Designing an antibody against a small acidic protein from Pseudomonas japonica

How can an antibody grip a greasy surface that is lined with negative charges? On the DUF4926 domain-containing protein from Pseudomonas japonica, the site consists of strands rich in valine and leucine, with acidic residues among them and in the neighboring loops. Covering the nonpolar side chains risks cutting those carboxylates off from water. Every structure and effect described here is a prediction, and none rests on measured binding.

Target sequence: MFKEYDVVVAVNSLSDQVFPGCTGVVLLCLDSDHYEVEFVDGDGESLEVLTVSEAALELKEDSGQS

Starting antibody Fv: VH: EVQLLESGPGLVKPSQTLSLTCTVSGGSVSDEFIRWSWIRQHPGKGLEWIGYIRRSGSTNYNPSLKSRVAMSVDTSKNQFSLTLSSVTAADTAVYYCARRVGLAAPFEIWGQGTLVTVSS VL: DIQMTQSPSSLSASVGDRVTIACRASQSVSHYLNWYQQKPGKAPKLLIYAASRLESGVPSRFSGSGSGTDFTLTISSVRPEDFATYFCQQSSSKTLTFGQGTKVDIK

The prefixes H: and L: mark the antibody's heavy and light chains, target residues have no prefix, and numbering is sequential along each chain. At the start, H:F33 covers a patch around V7, V25 and V40, H:V101 rests on Y5, and the H:L103 backbone hydrogen-bonds to E38. L:H31 and L:Y32 hydrogen-bond to E36, while L:Y49 and L:R53 engage E4 and L28. Each mutant is made from and compared with the baseline, the best design so far.

1. What happens when H:R100->S is paired with L:Y32->L? Computed binding goes down, so the starting design remains the baseline. H:R100 has no lasting target contact, whereas L:Y32 lies against E36 and hydrogen-bonds to it. The mutant cannot be placed reliably on the target, so its contacts are unknown, and this pair alone cannot show which substitution is responsible.

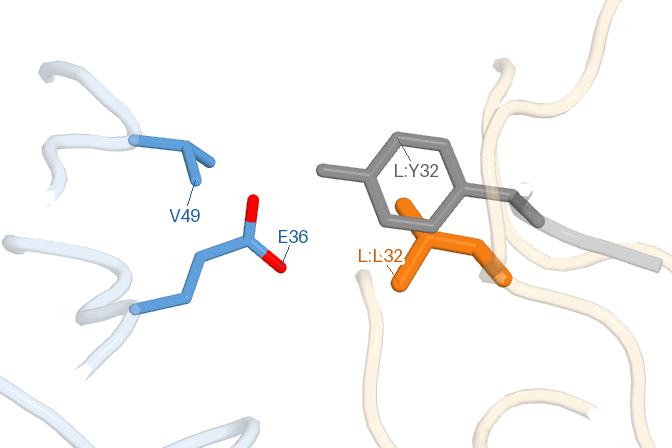
L:Y32->L is shown near E36 and V49, with the old side chain gray, the new one orange and target residues blue. Dashes in these pictures mark polar contacts in a single prediction; the description keeps to bonds found in a majority of the models.

2. How does H:S56->T in CDR-H2 fare? The predicted effect is about neutral, and the baseline stays. Serine and threonine both only graze D43, so the added methyl group probably has little to act on.

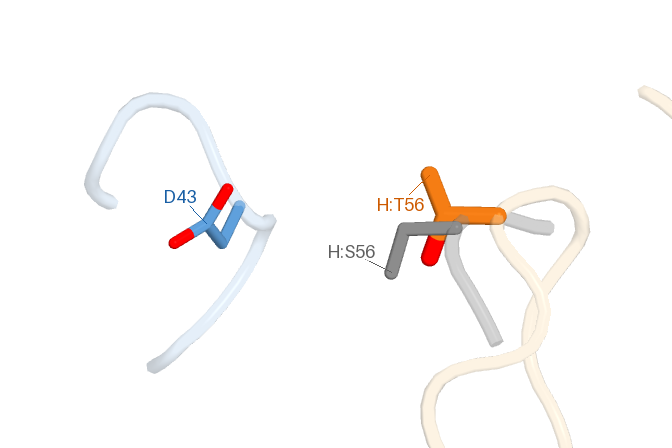
H:S56->T is shown beside target D43.

3. What does H:G102->L do in CDR-H3? It is predicted to boost binding greatly and becomes the baseline. Glycine only brushes L27 and E38, but leucine settles against V25, E38 and V40, plausibly filling empty space over the strands with nonpolar surface. Elsewhere, H:R35 trades its E38 salt bridge for a hydrogen bond to S46, and H:F33 leaves G24 and V40. H:R54 gains a salt bridge with E45 and a hydrogen bond to the D43 backbone.

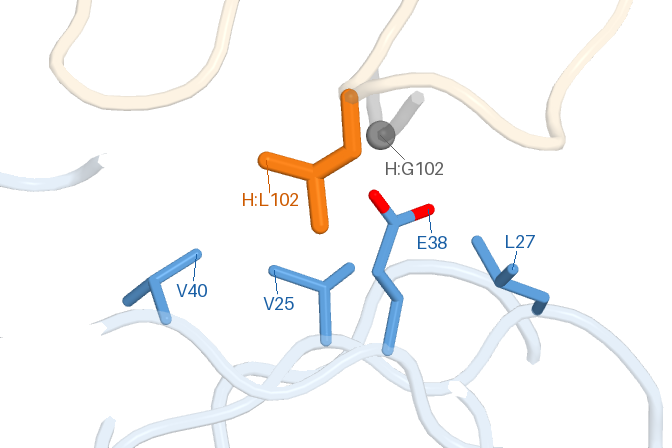
H:G102->L is shown with target V25, L27, E38 and V40.

4. What follows from H:S58->D in CDR-H2? Computed binding is roughly unchanged, and serine is kept. A hydrogen bond to E45 gives way to a negative charge near that same glutamate. Repulsion might be expected, and the contacts do not explain why it costs so little.

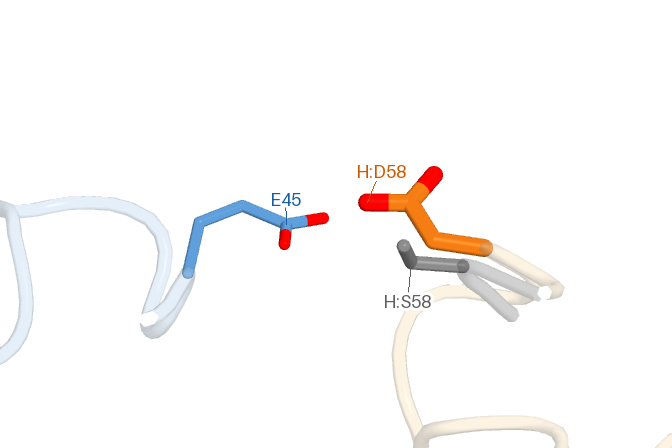
H:S58->D is shown beside target E45.

5. How does L:E55->Q in CDR-L2 compare? It performs about like the baseline in silico and is not adopted. Neither side chain holds a contact with the target, which may be too far away for the lost charge to matter.

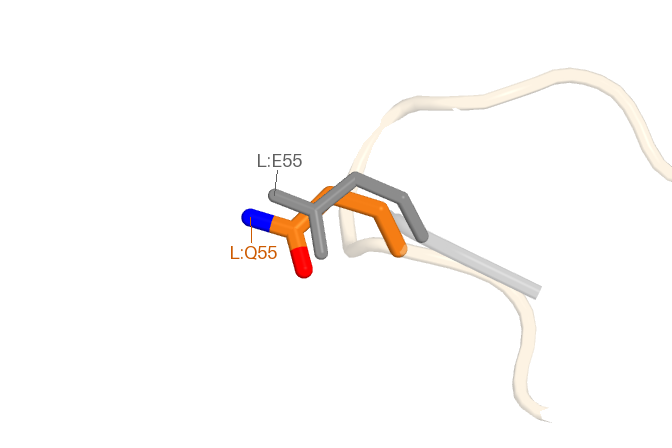
L:E55->Q is shown with no target residue near enough to draw.

6. What comes of combining H:R54->T with L:Y49->V? The pair is computed to be strongly unfavorable and is dropped. In CDR-H2, H:R54 hydrogen-bonds to the D43 and G44 backbone and pairs with E45. The framework residue L:Y49 hydrogen-bonds to E4 and leans on E4 and L28. Neither shorter replacement keeps a steady contact, and the hydrogen bonds from H:R35 to S46 and L:R53 to C29 also disappear. Lost reach is a likely cause, but the cost cannot be divided between the substitutions.

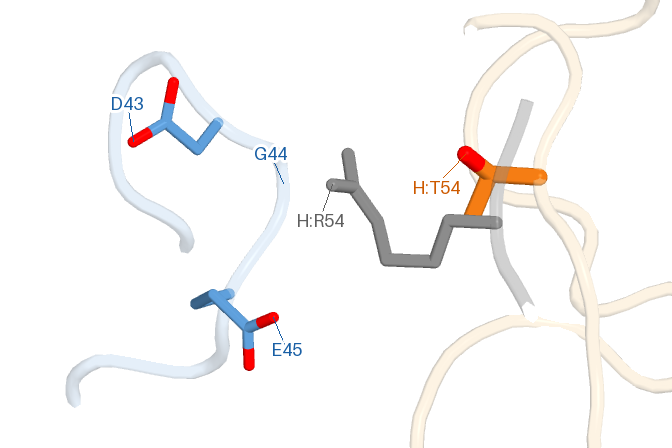
H:R54->T is shown with target D43, G44 and E45.

7. What is the effect of H:A104->G in CDR-H3? Computed binding stays about level, and alanine remains. Both residues hydrogen-bond to E38 through their backbone, which suggests that the main chain matters more here than the methyl group.

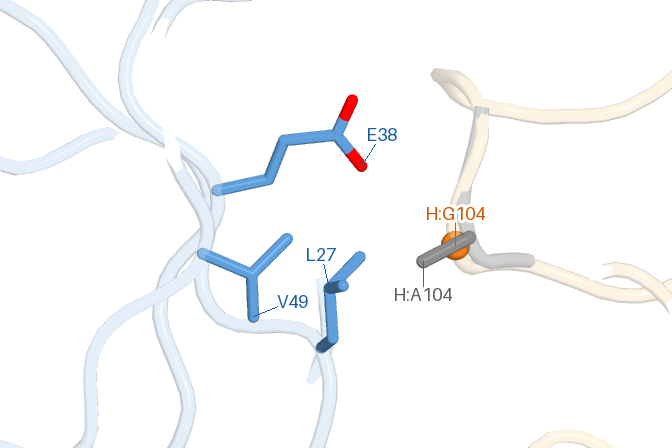
H:A104->G is shown with target L27, E38 and V49.

8. What happens with H:R54->Y? This mutant outperforms the baseline in silico and replaces it. Tyrosine keeps the contact with G44 but gives up arginine's backbone hydrogen bonds and E45 salt bridge. H:F33 regains V40, while H:R35 loses its bond to S46. A flat ring may suit the exposed backbone at a glycine, and a salt bridge competing with water may be worth less than it appears.

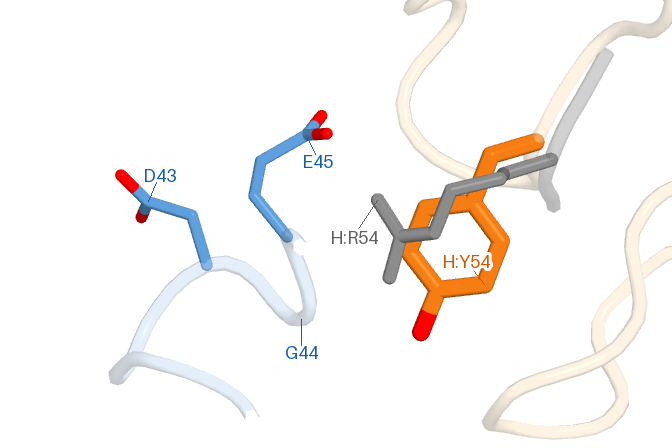
H:R54->Y is shown with target D43, G44 and E45.

9. How does H:L102->F fare? It is predicted to diminish binding sharply, so leucine stays. Phenylalanine still meets V25 and V40 but touches L27 in place of E38. New contacts appear, including a hydrogen bond from H:Y52 to E45, yet packing is lost between H:E108 and Y5, L:Y32 and E36, and L:Y49 and L28. The larger, rigid ring probably shifts how both chains sit.

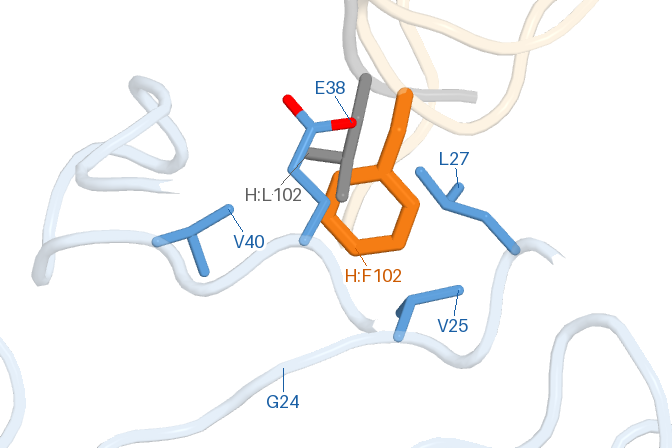
H:L102->F is shown with target G24, V25, L27, E38 and V40.

10. What does L:Y32->L in CDR-L1 do alone? The predicted effect is strongly negative, and the baseline holds. Tyrosine's hydrogen bond and close contact with E36 shrink to a glancing touch. L:H31 now rests against E36, but H:L102 loses V40. Leucine lacks both the ring and the hydroxyl, so either loss could matter.

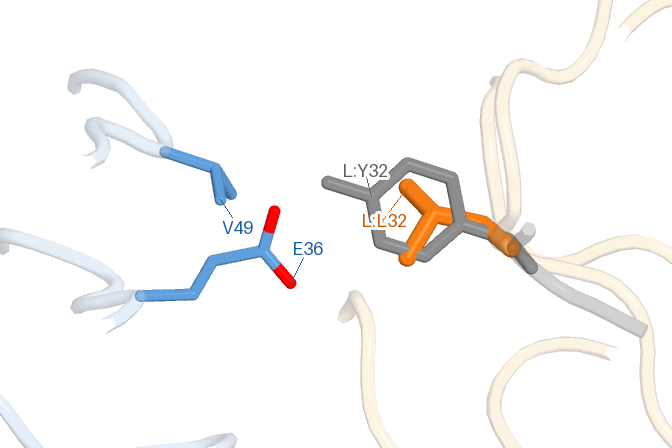
L:Y32->L is shown with target E36 and V49.

11. What follows from H:V101->R in CDR-H3? Computed binding goes down steeply, and valine is retained. Arginine lies against Y5 as valine does, and H:Y54 picks up D43, but H:E108 loses Y5 and H:L102 loses V40. The long, charged side chain gains no salt bridge and may disturb the fit of its own loop.

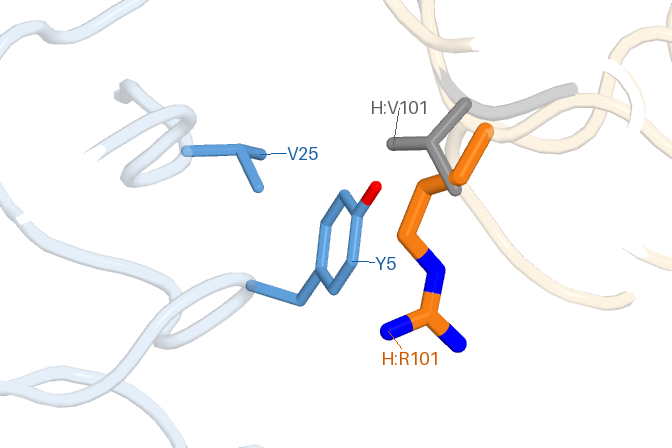
H:V101->R is shown with target Y5 and V25.

12. What if H:V101->R comes with L:Y32->F? The mutant underperforms by a wide margin in silico, and neither substitution is kept. Arginine again rests on Y5, with the same losses at H:L102 and H:E108. Phenylalanine has no hydroxyl to offer E36 and touches V49 instead. Since H:V101->R alone is predicted to be very costly, this result says little about phenylalanine itself.

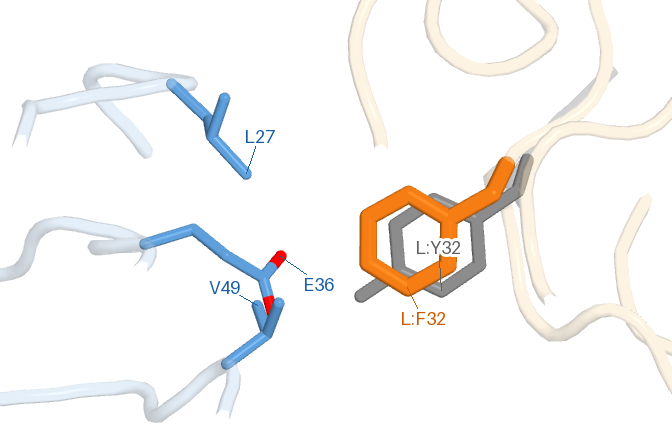
L:Y32->F is shown with target L27, E36 and V49.

13. How does H:S56->L compare? It is computed to be unfavorable, so serine stays. Serine skims E45 in this baseline, and leucine skims D43. Such faint contacts do not explain the decline, though a larger, greasy group may suit this acidic edge less well than serine or threonine.

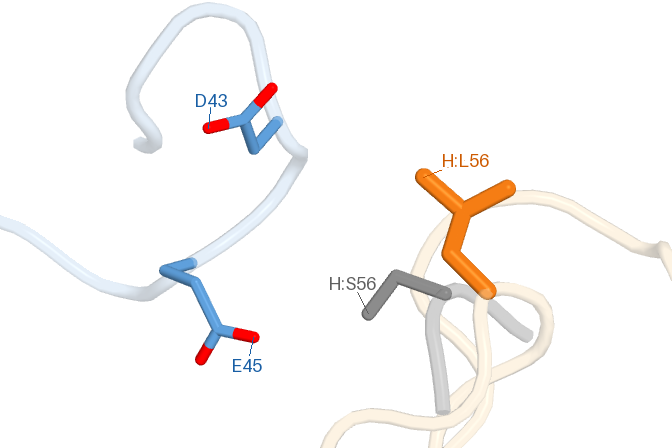
H:S56->L is shown with target D43 and E45.

14. What is the effect of H:Y54->W? The predicted effect is negative, and tyrosine remains. Tryptophan lies on E45 instead of G44, while H:S58 loses its hydrogen bond to E45 and H:F33 loses V40. The bigger ring seems unable to take tyrosine's place against the loop.

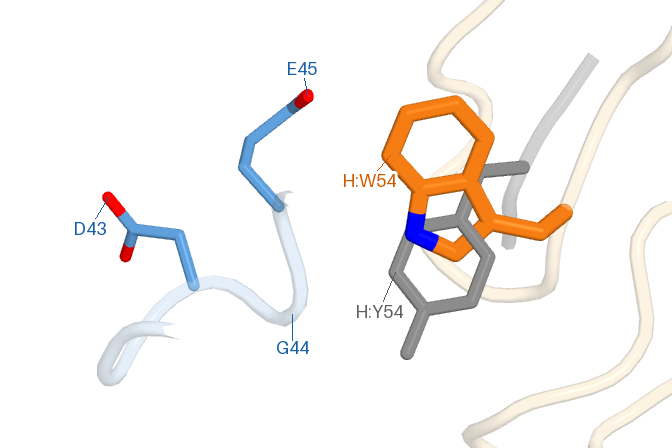
H:Y54->W is shown with target D43, G44 and E45.

15. What happens with H:Y54->G? Computed binding goes down, leaving the baseline in place. The G44 contact vanishes with the ring, and the salt bridge from L:R53 to E4 is also lost. Together with the tryptophan result, this suggests that tyrosine contributes through a particular fit.

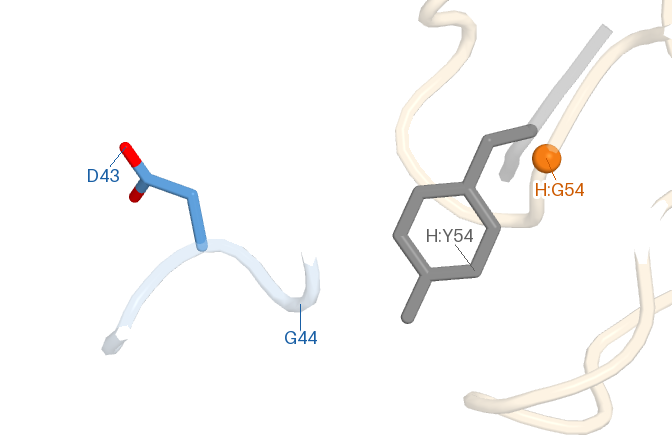
H:Y54->G is shown with target D43 and G44.

16. What comes of combining L:Y32->W with L:K94->R? The pair is predicted to boost binding, and both are carried forward. Tryptophan gives up tyrosine's hydrogen bond to E36 but spreads across L27, L28, E36 and V49. L:H31 also exchanges its E36 hydrogen bond for packing. In CDR-L3, arginine hydrogen-bonds to the S46 backbone, where lysine has no stable contact. Broader nonpolar cover, the new bond or both could account for the gain, as neither substitution is tested alone.

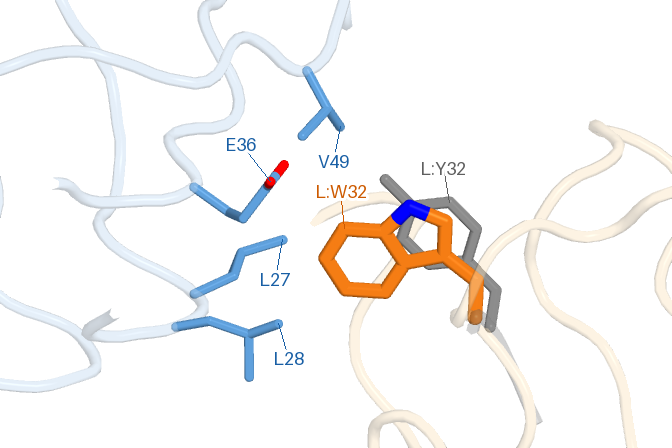
L:Y32->W is shown with target L27, L28, E36 and V49.

The best design overall carries H:G102->L, H:R54->Y, L:Y32->W and L:K94->R. It far outperforms the start in silico, and its interface is predicted with confidence.

Final sequence: VH: EVQLLESGPGLVKPSQTLSLTCTVSGGSVSDEFIRWSWIRQHPGKGLEWIGYIYRSGSTNYNPSLKSRVAMSVDTSKNQFSLTLSSVTAADTAVYYCARRVLLAAPFEIWGQGTLVTVSS VL: DIQMTQSPSSLSASVGDRVTIACRASQSVSHWLNWYQQKPGKAPKLLIYAASRLESGVPSRFSGSGSGTDFTLTISSVRPEDFATYFCQQSSSRTLTFGQGTKVDIK

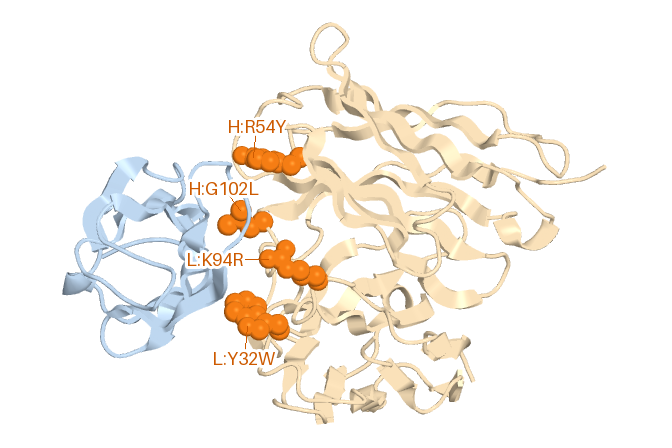
The whole final complex is shown with the target pale blue, the binder pale orange and side chains that differ from the start as orange spheres.

Against this target, the predictions favor well-fitted nonpolar cover of the strands. Leucine at H:102 sits over V25 and V40, supported by phenylalanine at H:33 and a compact valine at H:101 against Y5. They also favor tyrosine at H:54 against G44 and a large aromatic at L:32, either tyrosine or, in combination with arginine at L:94, tryptophan. Around these, the favored design keeps polar partners for the acids: the CDR-H3 backbone for E38, L:Y49 and L:R53 for E4, and the more tolerant H:S58 for E45.

The predictions argue against phenylalanine or glycine at H:102, tryptophan or glycine at H:54, leucine at L:32 or H:56, and shortening H:54 and L:49 together. Despite the acidic site, arginine is disfavored at H:101 and trails tyrosine at H:54, so local shape appears to be a better guide than opposite charge alone.